# Nanobody variants against the Desulfurella ATP synthase epsilon chain

The target is the ATP synthase epsilon chain from Desulfurella.

Target sequence: MEKINCTIVTPEKLIVSKEVDQVIAPGIVGEFGVLPNHVPFISILDVGVVKLFYDNLQDKYVVAGGYLEFDNNVANILCDEVFTKDNVTKEEANKALSELESKLNEEKPNTSEYENINKDLLKYKYILNVLFEGEK

Starting nanobody, numbered sequentially rather than by an antibody scheme: QWQLVESGGGLVQAGGSLRLSCTASGFTFSDNLMGWYRQTAGNEREWVAFILALGVTIYADSVKGRFTISRDNAKNTVYLQMNSLKPEDTAVYYCATPDRSSPDELSWGQGTPVTVSS

Predicted starting complex, target first:
């Protein structure tokens, strides 16, 4: 069965490069999946979760905006930020969430600042719910 | 075996332009994303730009509108056109690509120095 060669990178570093069976990514119009031999395309990514499936295993990466390109069974994912259990703690995420909730309460809805804070809020909610699910 | 060789650096006055090139030895160049980084003495390498295999380009805020990354897959070469150069652009410039044999690491060239005088 053919595989996808998937690379996730941020401006600072390479996050992962791995052969996988499927990629699921958070598109701006909804979550989408990519299987081997999918037609070529480019998608803008929203805040959410990239999932890599390989050998009956699953890896999850919380991403904060970016791009996915696919062609010839190669998926290149460039994200502004990528979070794993190795680069963020539950304590850091909870602290950031609390600070952002306070800032959001001070902003008027329908402003650029309100929307930016809300996107950051969603990012930390994904971190807590996806990377630290079931932890206290 | 990947090798990356940068060229095109030099001395230029502020407001001037330079075009950097990076030639790769590798059959899979067309499938790889390519990037440019820069480094000043005593500091970590700073990201400048990426170009993805299908041509999407992303830039650091400090260079948006002044720098353009491009690629020529037939020549296994990525370019960085640097316009409206400032003294703070002075650095050694490196091209980079993901190293598929060493996850978590980029492969780097040897670098090409750029000096922007005021």
């Amino acid at each position: 069965m053919e595989k996808i060669n998937c690379t996730i990178v941020t401006p600072e570093k390479l996050i992962v490069s791995k052969e996988v069976d499927q990629v699921i990514a958070p598109g701006i119009v909804g979550e989408f999946g990519v299987l081997p031999n999918h037609v070529p395309f480019i998608s803008i990514l929203d805040v959410g979760v990239v999932k890599l499936f390989y050998d009956n295993l699953q890896d999850k990466y919380v991403v904060a905006g970016g791009y996915l390109e696919f062609d010839n069974n190669v998926a290149n994912i460039l994200c502004d930020e990528v979070f794993t259990k190795d680069n963020v703690t539950k304590e850091e995420a909870n602290k950031a969430l609390s600070e952002l909730e306070s800032k959001l309460n001070e902003e008027k809805p329908n402003t650029s600042e309100y929307e930016n804070i809300n996107k950051d809020l969603l990012k930390y909610k994904y971190i807590l719910n996806v990377l630290f699910e079931g932890e206290k | 075996q990947w090798q990356l060789v940068e060229s095109g650096g030099g001395l230029v006055q502020a407001g001037g332009s330079l075009r950097l090139s990076c030639t790769a030895s590798g059959f899979t160049f067309s499938d790889n994303l390519m990037g440019w980084y820069r480094q000043t003495a005593g500091n970590e390498r700073e990201w400048v730009a990426f170009i993805l295999a299908l041509g999407v380009t992303i830039y650091a805020d400090s260079v948006k509108g002044r720098f353009t990354i491009s690629r020529d897959n037939a020549k296994n070469t990525v370019y960085l056109q640097m316009n409206s150069l400032k003294p703070e652009d002075t650095a050694v410039y490196y091209c980079a690509t993901p190293d598929r044999s060493s996850p978590d690491e980029l492969s780097w060239g040897q670098g090409t120095p750029v000096t922007v005088s005021s």

All structures here are predicted, and every change in binding is calculated from them rather than measured.

## 1. G55D

Computed binding goes down with G55D in CDR2. The nanobody's Gly55 only grazes target Glu69, and with aspartate there the complex can no longer be modelled with confidence. A carboxylate near Glu69 could be repelled, or the loop may need glycine's backbone freedom, but without a reliable structure both are guesses. The starting design remains the template.

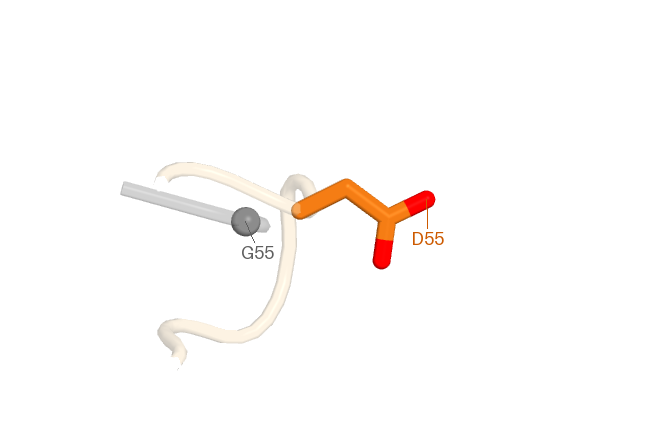
G55D, with no target residue near enough to draw; close-ups show the old side chain in gray, the new one in orange and target residues in blue. Dashes in these pictures mark polar contacts in a single prediction; the text follows the consensus of the predictions, so the two can differ.

## 2. D104S

D104S, in CDR3, leaves predicted binding essentially unchanged. The aspartate brushes target Leu14 and Ile15, and the serine brushes only Leu14. Neither makes a substantial contact, so the charge seems to matter little here. The template keeps Asp104.

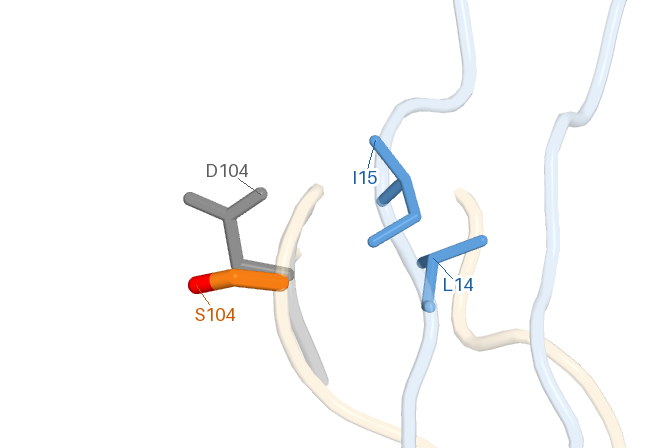
D104S beside target Leu14 and Ile15.

## 3. A53Y

The CDR2 mutation A53Y is disfavored by the calculation. The nanobody's Ala53 hydrogen-bonds through its backbone to target Glu69, whereas the tyrosine variant has no trustworthy placement on the target. A larger side chain adds nothing to a backbone bond, and the ring may be too bulky for such a close approach. Ala53 stays.

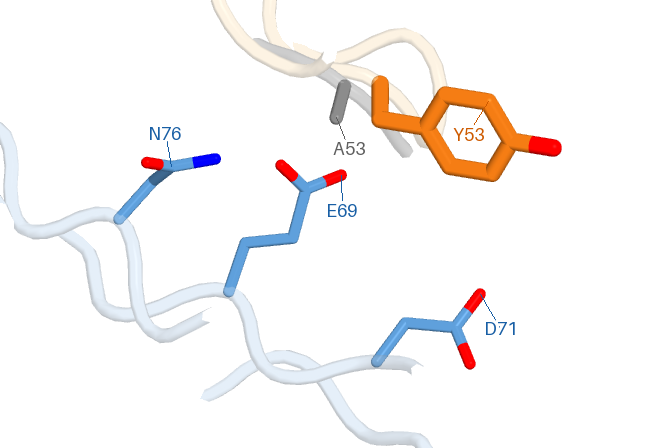
A53Y with target Glu69, Asp71 and Asn76.

## 4. I58V

I58V, also in CDR2, gives a predicted gain. Isoleucine and valine both rest against target Tyr67 and Leu78, so the contacts alone do not explain the difference. Valine keeps the branched, hydrophobic character with one carbon fewer, and may fit more comfortably against these two strand residues. This variant becomes the template.

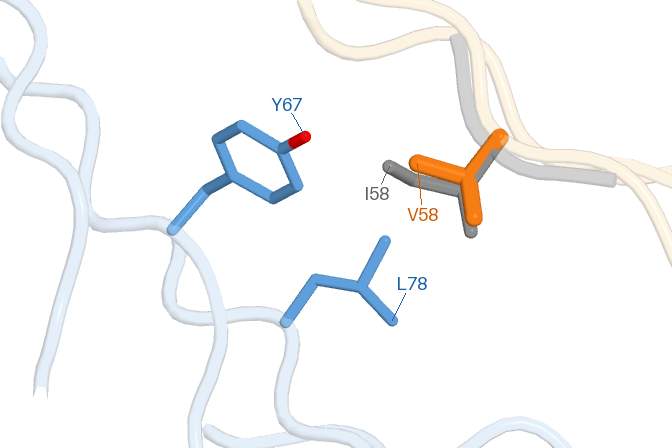
I58V against target Tyr67 and Leu78.

## 5. D31L

Predicted binding improves with D31L in CDR1. The aspartate lies against target Val74 and makes a backbone hydrogen bond to target Asn76. Leucine keeps both interactions and also reaches Asp71 and the loop residue Asn72 of the target.

A nonpolar side chain is a natural partner for Val74, and removing a negative charge near Asp71 may help too. Leu31 joins Val58 in the template.

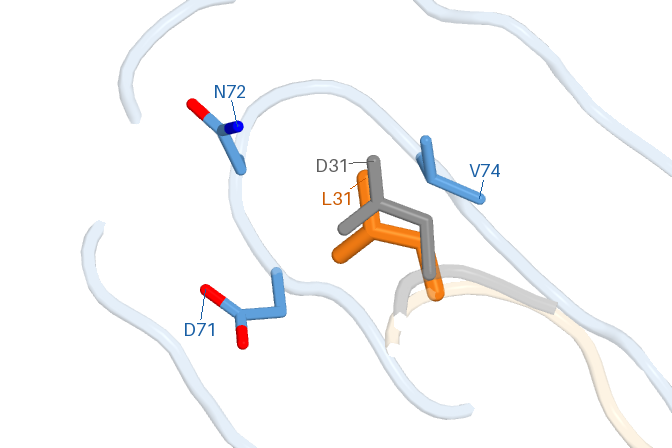
D31L with target Asp71, Asn72 and Val74.

## 6. L31S

L31S brings a large predicted loss. Serine retains the contact with target Val74 and the backbone bond to Asn76, but no longer reaches Asp71 or Asn72. Over in CDR3, the nanobody's Arg100 also loses hydrogen bonds to target Thr7 and Asn76.

Since serine is neutral too, leucine's advantage probably involves its size and nonpolar surface, beyond the mere absence of charge. The changes at Arg100 may add to the cost. The template keeps Leu31.

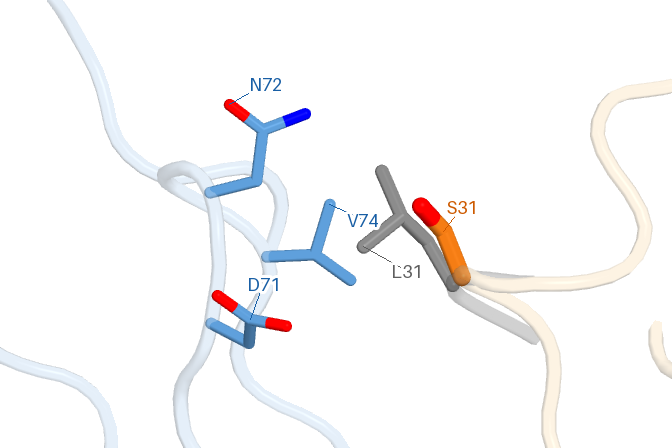
L31S with target Asp71, Asn72 and Val74.

## 7. L31R

Computed binding falls sharply with L31R. One might expect arginine to pair with target Asp71, but no salt bridge appears. It holds on to Val74 and the backbone bond to Asn76 while giving up the packing against Asp71 and Asn72. Elsewhere, the nanobody's Arg100 loses its hydrogen bond to target Asn76, and its Leu106 comes away from target Leu14.

Length alone is apparently not enough. Of the four residues seen at this position, only leucine covers the whole patch, and it is retained.

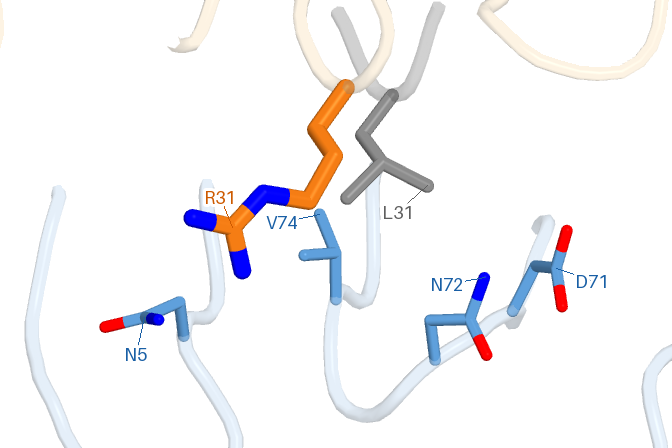
L31R among target Asn5, Asp71, Asn72 and Val74.

## 8. L33F

The calculation strongly disfavors L33F in CDR1. Both side chains contact target Val9 and Asn76, so no lost partner accounts for the result. A plausible reading is that leucine already fills the space over these strands, and a larger, rigid ring fits it poorly. Leu33 stays.

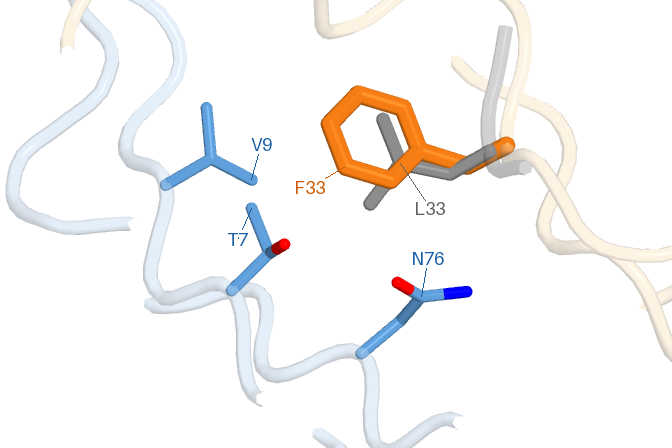
L33F over target Thr7, Val9 and Asn76.

## 9. L106F

With L106F in CDR3, computed binding goes up. Leucine touches only target Leu14, while phenylalanine spans Val9, Lys13 and Leu14. The ring probably buries more nonpolar surface, to which the aliphatic part of a lysine can contribute.

The same substitution that is costly at nanobody position 33 thus seems to find room here. The template now carries Leu31, Val58 and Phe106.

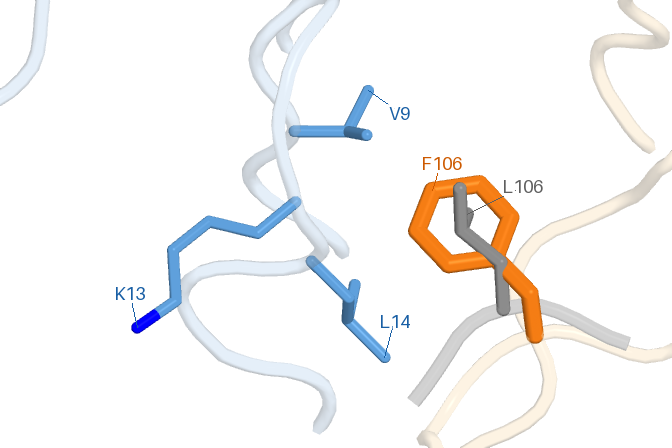
L106F against target Val9, Lys13 and Leu14.

## 10. D104L

D104L makes no appreciable difference to predicted binding. In this template Asp104 has no persistent contact with the target, and leucine only skims target Leu14, Ile15 and Val16. Meanwhile the nanobody's Val58 loses its contact with target Leu78.

Small effects could be cancelling, but together with the serine variant this suggests a tolerant position at the rim of the interface. The mutation is not carried forward.

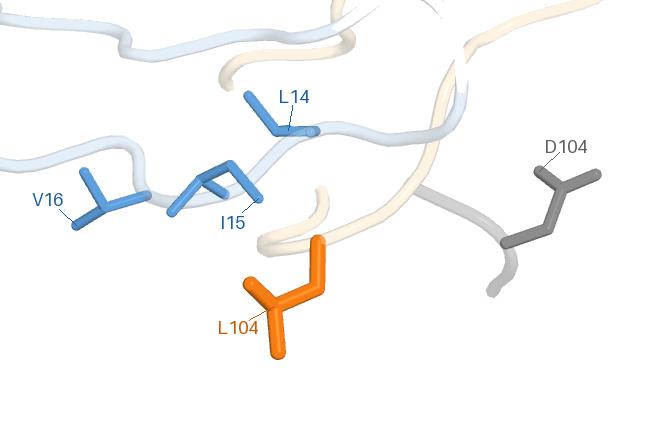
D104L near target Leu14, Ile15 and Val16, with the previous binder superimposed on the new pose.

## 11. F106I

Predicted binding is reduced by F106I. Where phenylalanine covers target Val9, Lys13 and Leu14, isoleucine makes no consistent contact. Hydrophobicity by itself does not appear sufficient: a smaller side chain that branches next to the backbone probably lacks the ring's reach. The template keeps Phe106.

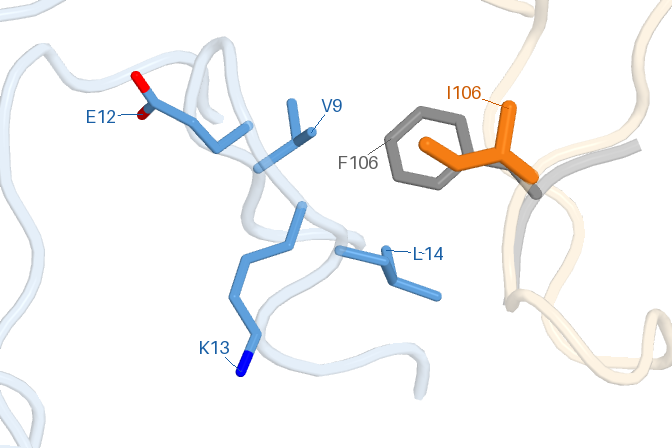
F106I with target Val9, Glu12, Lys13 and Leu14.

## 12. S102G

The calculation is indifferent to S102G in CDR3. Neither serine nor glycine engages the target in any lasting way, and whatever flexibility glycine adds has no evident effect. The template is unchanged.

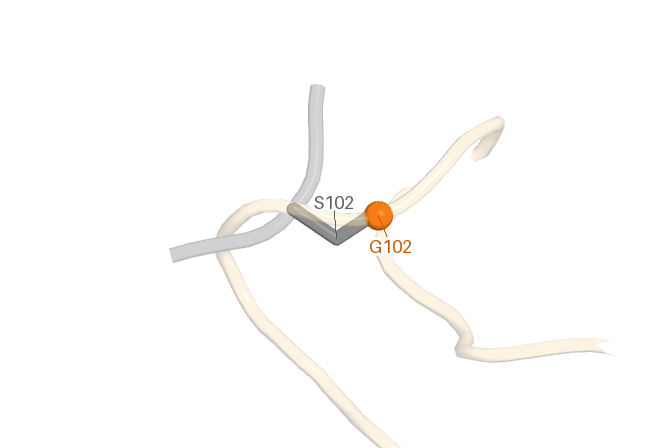
S102G, with no target residue close enough to be shown.

## 13. L54N

L54N, in CDR2, causes a steep drop in computed binding. Leucine lies against target Ile42, Glu69 and Asp71, and its backbone hydrogen-bonds to Glu69. Asparagine preserves that bond but loses all three packing contacts.

The side chain therefore seems to supply much of this position's contribution, and a short polar amide is a poor partner for Ile42. Leu54 is kept.

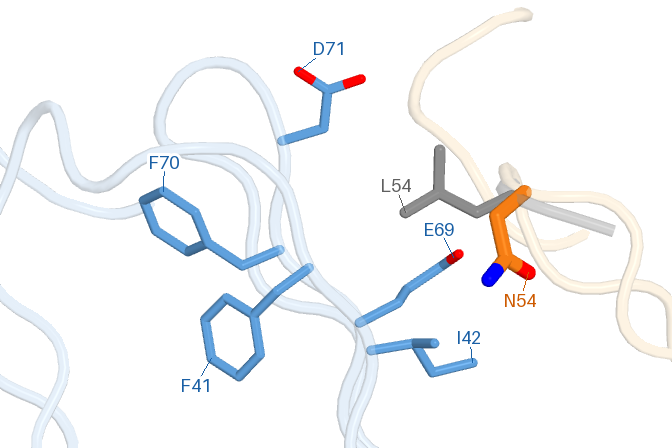
L54N with target Phe41, Ile42, Glu69, Phe70 and Asp71.

## 14. R100N

Computed binding holds about level with R100N in CDR3. Arg100 hydrogen-bonds to target Thr7 and Ser17 in the starting design, but in the present template it simply rests against Ser17. Asparagine keeps that contact and adds target Leu14.

Neither arginine's charge nor its length appears essential here, which is a reason for caution in blaming the position 31 losses on its hydrogen bonds. Arg100 remains in the template.

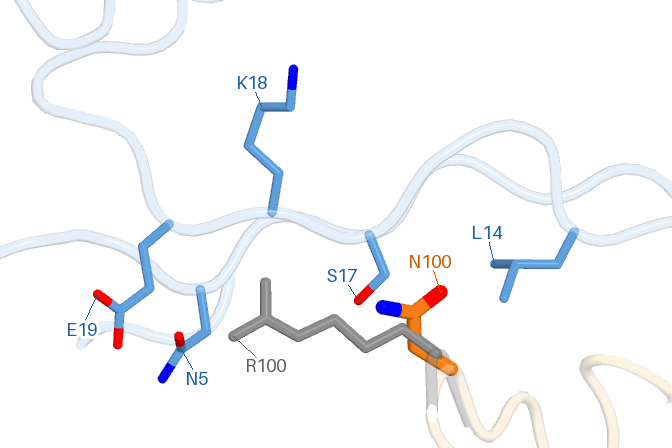
R100N among target Asn5, Leu14, Ser17, Lys18 and Glu19.

## 15. L54R

L54R yields neither a clear predicted gain nor a loss. Like leucine, arginine packs against target Ile42 and Glu69 and keeps the backbone bond to Glu69. Its contact with target Asp71 becomes a salt bridge.

The aliphatic stem of arginine probably stands in for leucine in a way that asparagine cannot, while the salt bridge may only repay the cost of taking the charges out of water. The template keeps Leu54.

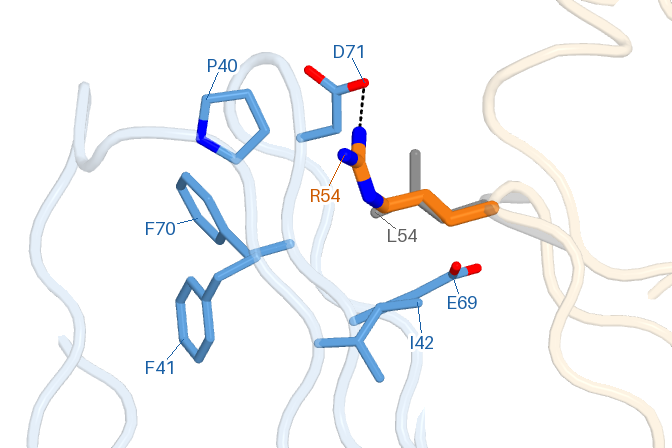
L54R with target Pro40, Phe41, Ile42, Glu69, Phe70 and Asp71.

## The final design and what the target asks of a binder

The best design overall is D31L+I58V+L106F, whose predicted binding is far better than that of the start and whose interface is modelled with confidence.

Final sequence: QWQLVESGGGLVQAGGSLRLSCTASGFTFSLNLMGWYRQTAGNEREWVAFILALGVTVYADSVKGRFTISRDNAKNTVYLQMNSLKPEDTAVYYCATPDRSSPDEFSWGQGTPVTVSS

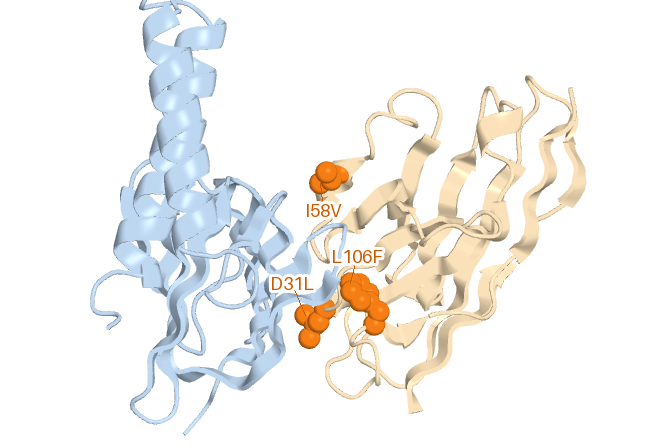
The final complex, with the target in pale blue, the nanobody in pale orange and the side chains of Leu31, Val58 and Phe106 as orange spheres.

The predictions favor well-fitted nonpolar side chains laid across the target's strands. In CDR1, that means leucine at 31 to cover target Asp71, Asn72 and Val74, and leucine at 33 over target Val9 and Asn76. In CDR2, position 54 needs enough aliphatic length to pack against target Ile42 and Glu69, which leucine and arginine both provide, and valine is preferred to isoleucine at 58, against target Tyr67 and Leu78. In CDR3, phenylalanine is favored at 106, where it spans target Val9, Lys13 and Leu14.

The modelled interface also has nanobody Tyr37, Trp47 and Phe50 gathered around target Pro11, with further packing from nanobody Leu52, Val56 and Pro98, though no variant tests these positions. Backbone hydrogen bonds tie CDR1 to target Asn76 and CDR2 to target Glu69.

On the nanobody, the calculation argues against aromatic bulk at 33 or 53, aspartate in place of Gly55, polar or charged residues at 31, a short polar residue at 54, and smaller aliphatic residues at 106. Positions 100, 102 and 104 tolerate the substitutions tried, with no predicted gain.